User: What is the target? I have its sequence and that of a starting nanobody.

Target: MKTILLFFSFFLIVSCNSNDDDNGTPQEQHEIMATWNLTRFERGFAQPYQYVDEITWEINPDNTINVNIVDGTEVSNEMPLNISGSYNFTMSDIENELLIDDIIYKFQLSNTGEYLLIEDEIGFDADGMLLLFEKIE

Nanobody: EVQLLESGGGLVQPGGSLRLSCAASGRISSSSNLAWFRQAPGKERELVSEIIGGVAINYADSVKGRFTISRDNSKNTLYLQMNSLKPEDTAVYYCNAVIRGRGRIYNYWGQGTLVTVSS

A model of the two together, with the target as the first chain:
């Protein structure tokens, strides 16, 4: 397992003056900040919705999630972020917690970082919901 | 708080089969991420297979078609069925669970079970 958490191909990290010629080092960002393909929405014992390339979330460092839903996709009224558009989020002080429009969600990344699981605060085993994503490469 | 115990390793001929088990001592949510890793002598630990969110399954390319991961929620146990074993599968196999607790994510590892495929 080679340096999975290192990213860098570039740089030298130098702390310099505020507005000048620092050799910019890419600012480290959370691994969830990527573009994700929703593959599954499930809540309680209801039949799951499964998707292939119809719904994407772009989770950005500027604290927005851009959701694209292909026209005609069947989307539950109970699914979070069920309309194409831009949503605001914050990373909470609590590890693995997102607030999207002030609603609490918990998240987990797979060991490779290629899958993202998001659950509501209640949790799937307690009749909450889950969203399962694959990273787009 | 959660302890993982692997079993089922051993010595097997090339082309043979083994089934590894990983028993967990505490509650594991049905949506927890579970995995098998392995580490051969002199090599880095590598992912073998994982179950993500209780439903999505991923395999390393080197084991696709030969290994099958599964879980039994009623027995709180993760399995790895290993078929068509090759000498390069020789390694210590580790069980891993990433478990959602109260607002936190906990990462648990077993102690490992040795698989030797002798040519």
């Amino acid at each position: 397992m080679k340096t999975i958490l290192l990213f860098f191909s570039f740089f030298l990290i130098v702390s310099c003056n505020s507005n000048d010629d620092d050799n910019g080092t890419p600012q480290e960002q959370h691994e969830i900040m990527a573009t994700w393909n929703l593959t599954r929405f499930e809540r309680g014992f209801a039949q799951p919705y499964q998707y292939v390339d119809e719904i994407t979330w772009e989770i950005n460092p500027d604290n927005t999630i851009n959701v694209n839903i292909v026209d005609g996709t069947e989307v539950s009224n109970e699914m979070p972020l069920n309309i194409s558009g831009s949503y605001n989020f914050t990373m909470s002080d609590i590890e693995n917690e997102l607030l999207i429009d002030d609603i609490i969600y918990k998240f987990q990344l797979s060991n490779t970082g290629e899958y993202l699981l998001i659950e509501d605060e209640i949790g799937f085993d307690a009749d909450g919901m889950l969203l399962l994503f694959e990273k787009i490469e | 708080e959660v302890q993982l115990l692997e079993s089922g390793g051993g010595l097997v001929q090339p082309g043979g089969s083994l089934r590894l088990s990983c028993a967990a001592s505490g509650r594991i949510s049905s949506s927890s991420n579970l995995a098998w890793f392995r580490q051969a002598p002199g090599k880095e630990r590598e992912l073998v297979s994982e179950i993500i969110g209780g439903v999505a399954i991923n395999y390393a390319d080197s084991v696709k078609g030969r290994f099958t991961i599964s879980r039994d929620n009623s027995k709180n146990t993760l399995y790895l069925q290993m078929n068509s074993l090759k000498p390069e599968d020789t390694a210590v196999y580790y069980c891993n669970a990433v478990i959602r607790g109260r607002g936190r994510i906990y990462n648990y590892w077993g102690q490992g079970t040795l698989v030797t495929v002798s040519s």

Reply: It is a lipocalin-like domain-containing protein from Flavobacteriaceae, and the sequence may cover just one domain. Every structure and change in binding discussed here is a computer prediction, with nothing measured.

User: Where does the nanobody sit?

Reply: On a patch of strands and neighbouring loops. Numbering each chain sequentially rather than by an antibody scheme, the binder's CDR1 serines S29, S30 and S31 hydrogen-bond to the target's acidic D125 and E119. In CDR2, E50 hydrogen-bonds to target N111, while I52, V55, A56 and N58 cover a surface formed by target S110, Y115 and R40. In CDR3, R100 forms a salt bridge with target E119, and I105 rests against target N96 and Q108.

This design is the first template. Each trial mutates the binder and is compared with the template, which is always the best design so far.

User: What does N33S in CDR1 do?

Reply: It is predicted to diminish binding, so the template stays. N33 only grazes target Q108, L109, S110 and L117, and with serine the complex cannot be placed reliably. Such light contacts explain little, though the position may matter for the shape of the loop.

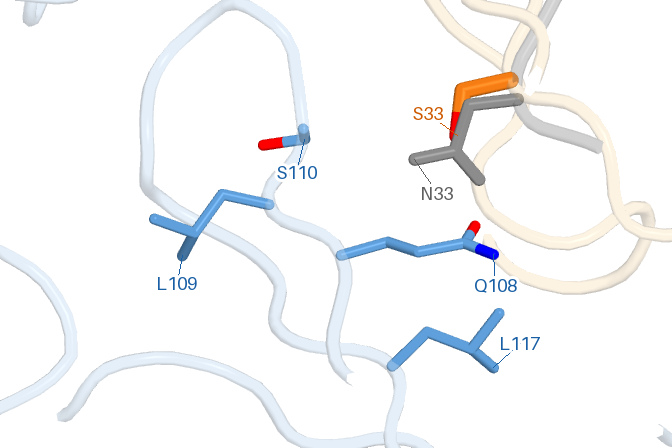
N33S beside target Q108, L109, S110 and L117, with the old side chain gray, the new one orange and target residues blue. Here and below, any dashes link polar atoms that lie close in one sampled model; the text counts only contacts that most of the models share.

User: How about E50R and I52P in CDR2, with G103R in CDR3?

Reply: The combination is predicted to be harmful and is dropped. In the template, E50 hydrogen-bonds to both the side chain and backbone of target N111, I52 lies against target S110 and Y115, and G103 skims target I94 and K106. The variant has no dependable docking arrangement. Reversing a charge, putting proline in a strand and enlarging a glycine could each cause trouble, but their effects cannot be separated.

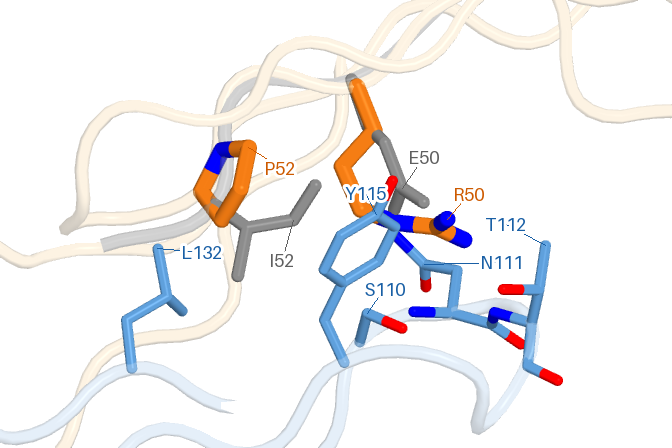
E50R and I52P laid onto the template's pose, with target S110, N111, T112, Y115 and L132.

User: And E50Y by itself?

Reply: This mutation is predicted to diminish binding, and E50 stays. The model finds no convincing pose with tyrosine. Glutamate's carboxylate is a good hydrogen-bond acceptor, and a bulky aromatic ring probably cannot reproduce its fit to target N111.

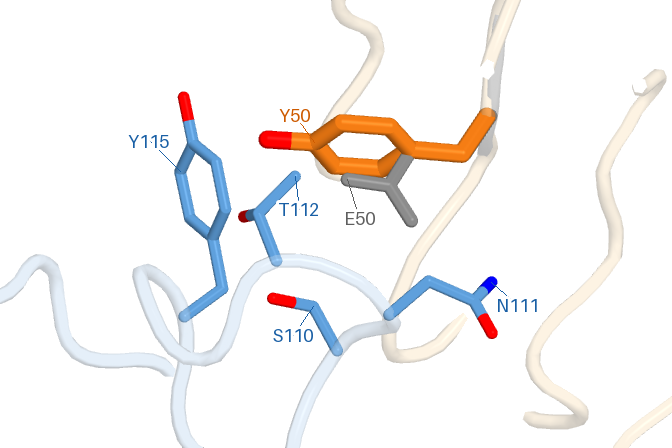
E50Y laid onto the template's pose, near target S110, N111, T112 and Y115.

User: What happens with V98G in CDR3?

Reply: It is predicted to boost binding and gives a new template. Valine and glycine both make only glancing contact with target Q108, so the contacts don't account for the gain. Valine's branched, nonpolar side chain may be a poor match for this polar spot.

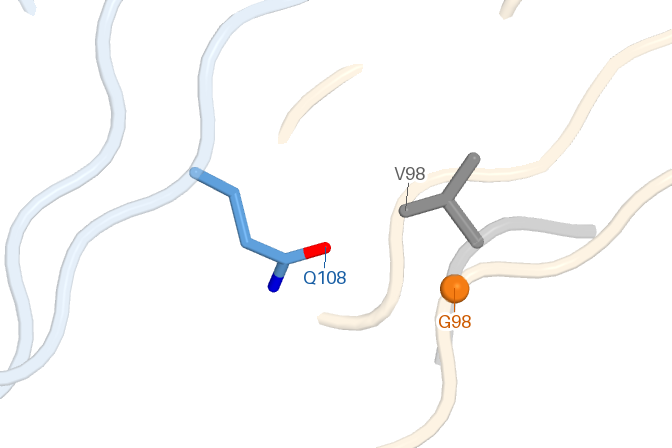
V98G next to target Q108.

User: What about G98N at the same position?

Reply: Asparagine is predicted to be helpful, and the template takes it on. Where glycine just brushed target Q108, N98 makes a hydrogen bond to it. An amide can both donate and accept hydrogen bonds, which plausibly suits a glutamine neighbour.

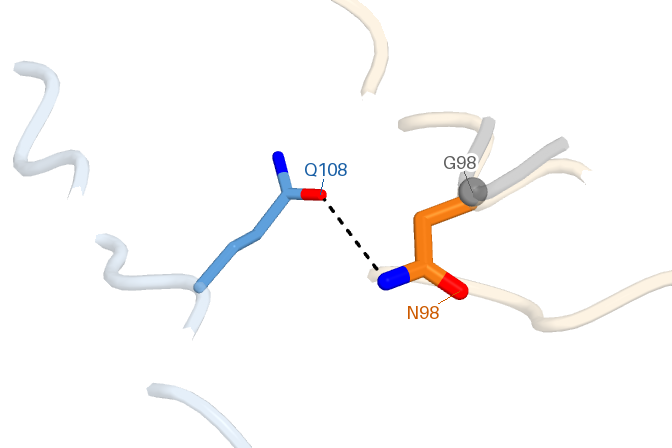
G98N with target Q108.

User: What does N33P do in CDR1?

Reply: Proline is predicted to boost binding and is carried forward. In this template N33 sits against target Q108, and P33 does the same. The new contacts appear at binder E50, which now leans on target S110 and hydrogen-bonds to the side chain and backbone of target T112. Proline restricts the backbone, so it may hold CDR1 in a shape that seats the rest of the binder better, something serine could not do.

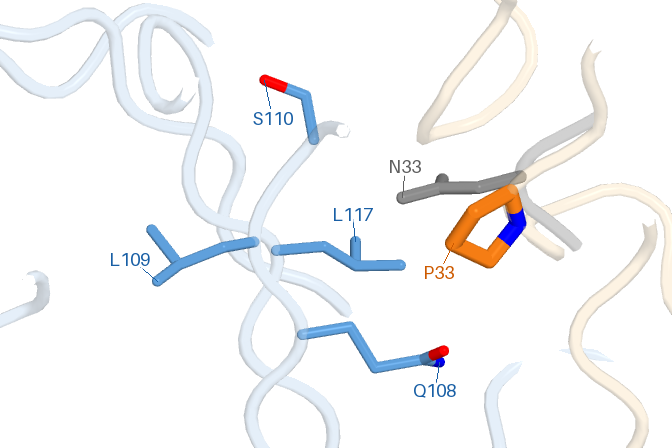
N33P among target Q108, L109, S110 and L117.

User: How does N107S in CDR3 fare?

Reply: It is predicted to be harmless, with essentially no gain, so the template keeps N107. Neither asparagine nor serine has a lasting contact with the target here.

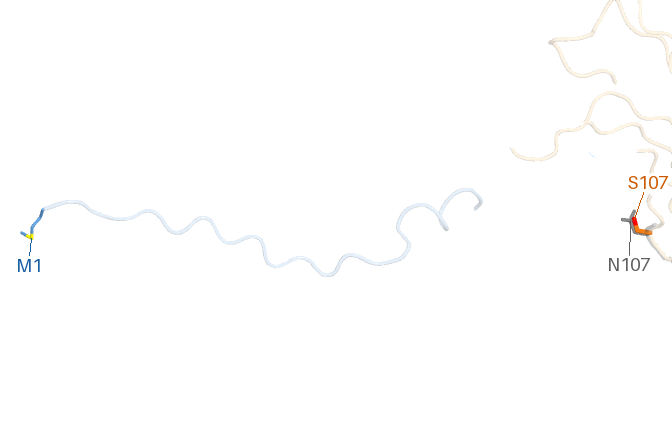
N107S, with target M1 drawn.

User: What about S30E in CDR1, together with N98F and R100W in CDR3?

Reply: These are predicted to diminish binding sharply, and none is kept. In the template, S30 hydrogen-bonds to target D125 through both backbone and side chain, and N98 bonds to target Q108. R100 lies along target K106, pairs with E119 and hydrogen-bonds to the backbone of target D120 and E121.

No credible pose emerges for the variant. A glutamate could repel D125, and the aromatic rings cannot replace the amide or the positive charge, but no single mutation can be blamed.

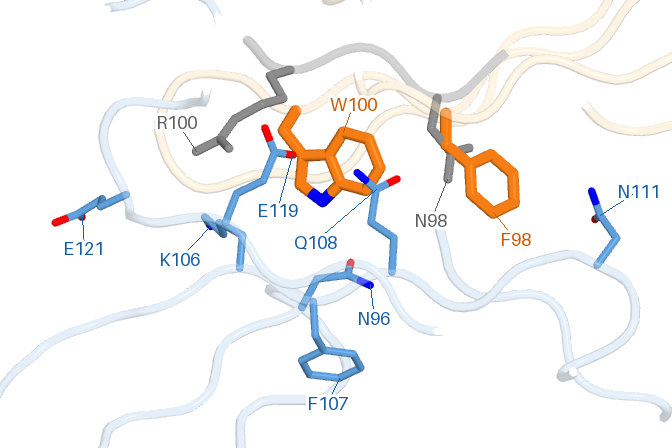
R100W and N98F laid onto the template's pose, with target N96, K106, F107, Q108, N111, E119 and E121.

User: And G53R, V55E and N58D, all in CDR2?

Reply: Together they are predicted to be harmful, leaving the template as it is. G53 lay lightly by target L117, L130 and L132, whereas R53 reaches target F124. E55 turns valine's contact with target R40 into a salt bridge. However, N58 hydrogen-bonded to target T112 and nestled against it and Y115, while D58 hardly meets T112.

The pose shifts too. Binder I57 gains contacts with target Y115 and binder N96 bonds to target N111, but binder L47 leaves N111 and E50 loses T112. A new salt bridge does not guarantee a better interface overall.

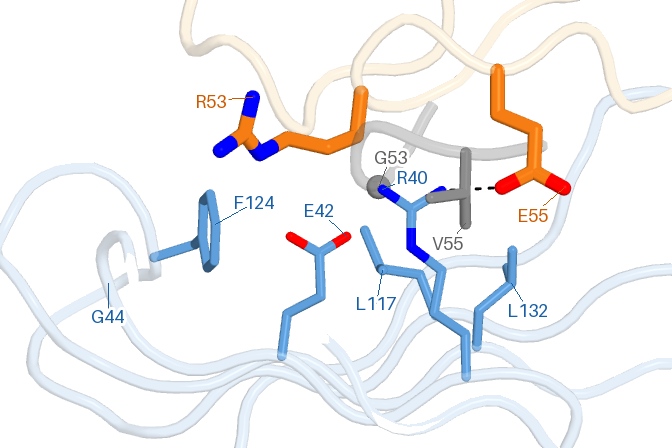
G53R and V55E, with target R40, E42, G44, L117, F124 and L132.

User: What comes of N58R in CDR2 with N98V and I99V in CDR3?

Reply: The set is predicted to be very harmful and is discarded. It replaces N58, the partner of target T112 and Y115, and N98, the partner of target Q108, while I99 had no stable contact to lose. The variant's placement is too uncertain to read new contacts. Valine was already the least favored residue in the single mutations at 98, but its share of this loss is unknown.

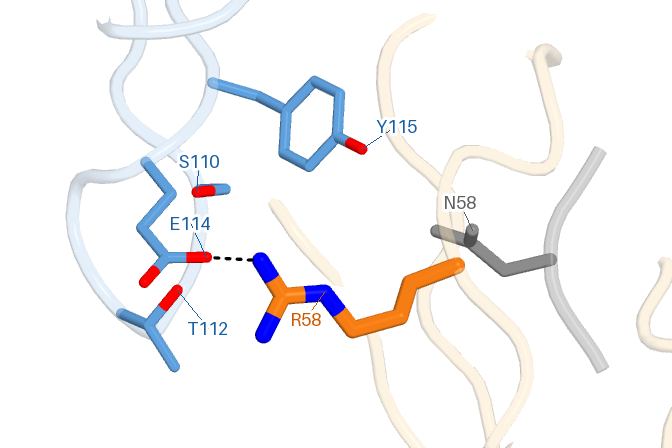
N58R near target S110, T112, E114 and Y115.

User: What does I57V in CDR2 do?

Reply: It is predicted to leave binding about the same, so I57 remains. Isoleucine only just reached target Y115, while valine, in a shifted pose, settles against it and adds a backbone hydrogen bond. Binder V55, N98 and R100 gain contacts with target L132, Q108 and E95 respectively. Against that, binder R27 loses its salt bridge to target D125 and E50 its bonds to T112. The gains and losses seem to cancel.

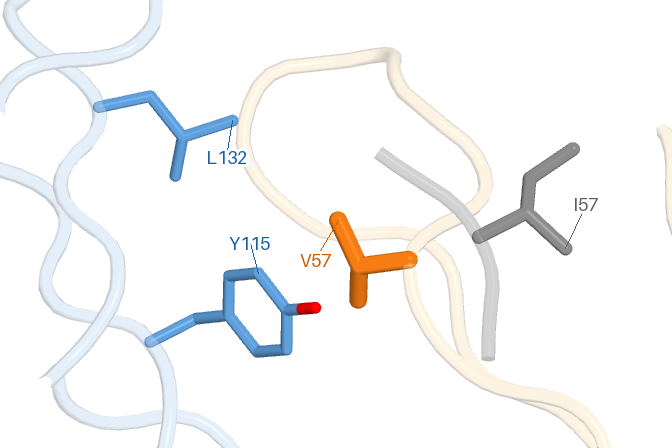
I57V with target Y115 and L132.

User: And G54N, also in CDR2?

Reply: The mutation is predicted to diminish binding and is not adopted. Neither residue consistently touches the target, yet the pose moves. Binder I57 gains contacts with target Y115 and N98 a backbone bond to target Q108, while L47 parts from target N111 and E50 from T112. The effect is probably indirect, perhaps because glycine allows a turn shape that asparagine holds less comfortably.

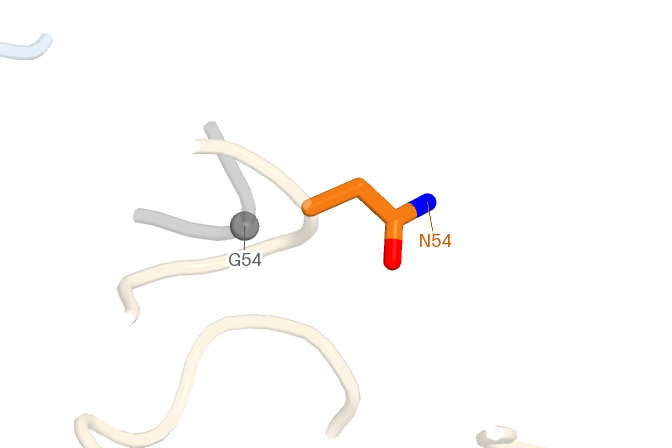
G54N, with the old binder laid onto the new pose and no target residue close enough to draw.

User: How about I105T in CDR3?

Reply: Threonine is predicted to be harmful, so isoleucine stays. I105 presses against target N96 and Q108, whereas T105 hydrogen-bonds to target N96 and, through a backbone bond, to E95. The pose shifts, adding contacts for binder V55, I57 and N98 but again separating L47 from target N111 and E50 from T112. Isoleucine's larger nonpolar surface may be worth more here than hydrogen bonds that must compete with water.

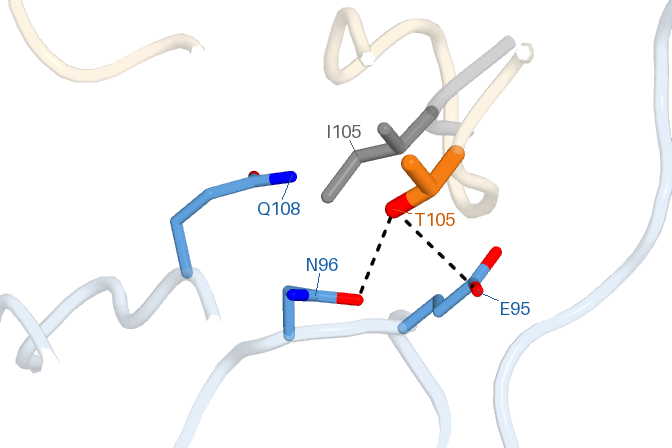
I105T with target E95, N96 and Q108, the old binder laid onto the new pose.

User: What about N58Y in CDR2, with R104G and N107S in CDR3?

Reply: This trio is predicted to boost binding and becomes the template. Y58 lies against target T112, giving up asparagine's hydrogen bond there and its contact with Y115. G104 loses arginine's salt bridge to target E95 and only brushes I94 and E95. S107 makes backbone-to-backbone hydrogen bonds with target G24 and T25, where N107 had no steady partner.

In the shifted pose, binder I57 meets target Y115, binder N96 bonds to target N111, and N98 touches target Q27. Binder I52 leaves target S110, and E50 lets go of T112, so those T112 bonds appear dispensable. The new backbone pairing may drive the gain, but N107S alone made no difference, and the credit belongs to the combination.

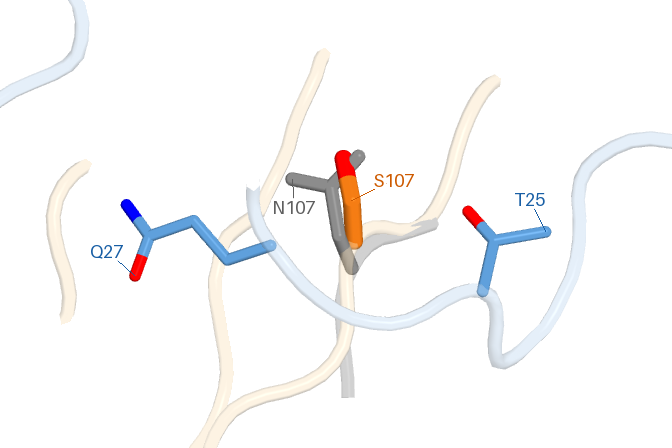
N107S with target T25 and Q27, the old binder laid onto the new pose.

User: And I99V alone, in CDR3?

Reply: It is predicted to be harmless but no real help, and the template keeps I99. Both residues are at the fringe of target Q108. Binder R27 loses its salt bridge to target D125, with little apparent cost.

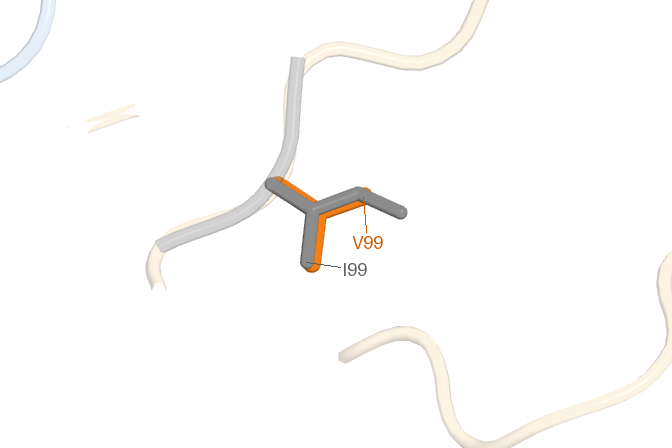
I99V, with no target residue near enough to draw.

User: Which design comes out best?

Reply: The one carrying N33P, N58Y, V98N, R104G and N107S. It is predicted to bind far better than the start, with a confidently modelled interface.

Final sequence: EVQLLESGGGLVQPGGSLRLSCAASGRISSSSPLAWFRQAPGKERELVSEIIGGVAIYYADSVKGRFTISRDNSKNTLYLQMNSLKPEDTAVYYCNANIRGRGGIYSYWGQGTLVTVSS

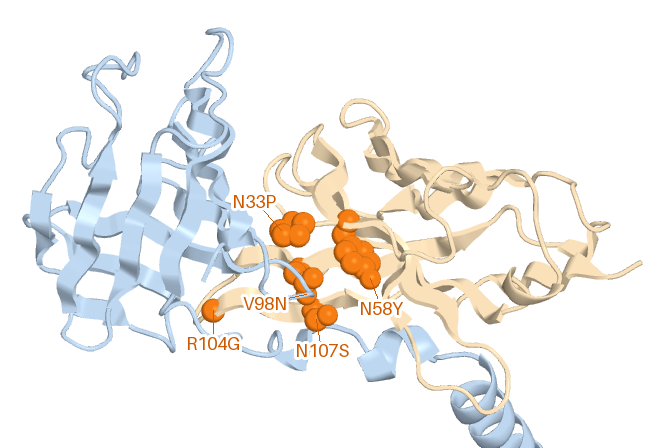
The whole final complex, with the target pale blue, the binder pale orange and side chains that differ from the start as orange spheres.

User: So what does this target want from a binder?

Reply: The predictions favor polar partners along its strands and loops. These are CDR1 serines at 29 to 31 for target D125 and E119, glutamate at 50 for target N111, and asparagine at 98 for target Q108 and N111. R100 also stays, ending up bonded to the backbone of target E95 and F107, though close to the like charge of K106.

They also favor shape and snug contact: proline at 33, glycine at 54 and isoleucine at 105, with binder V55, I57 and Y58 against target R40, Y115 and T112. Binder residues 105 to 108 run along target N23 to Q27 with backbone hydrogen bonds, an arrangement seen when Y58, G104 and S107 come together. Valine is tolerated at 57 and 99.

The predictions argue against serine at 33, tyrosine at 50, asparagine at 54, valine at 98 and threonine at 105. Combinations that put bulky or newly charged side chains in place of established hydrogen-bonding residues are risky: several fare poorly, although the one containing Y58 is favored. An added hydrogen bond or salt bridge is best judged by what happens to the whole pose.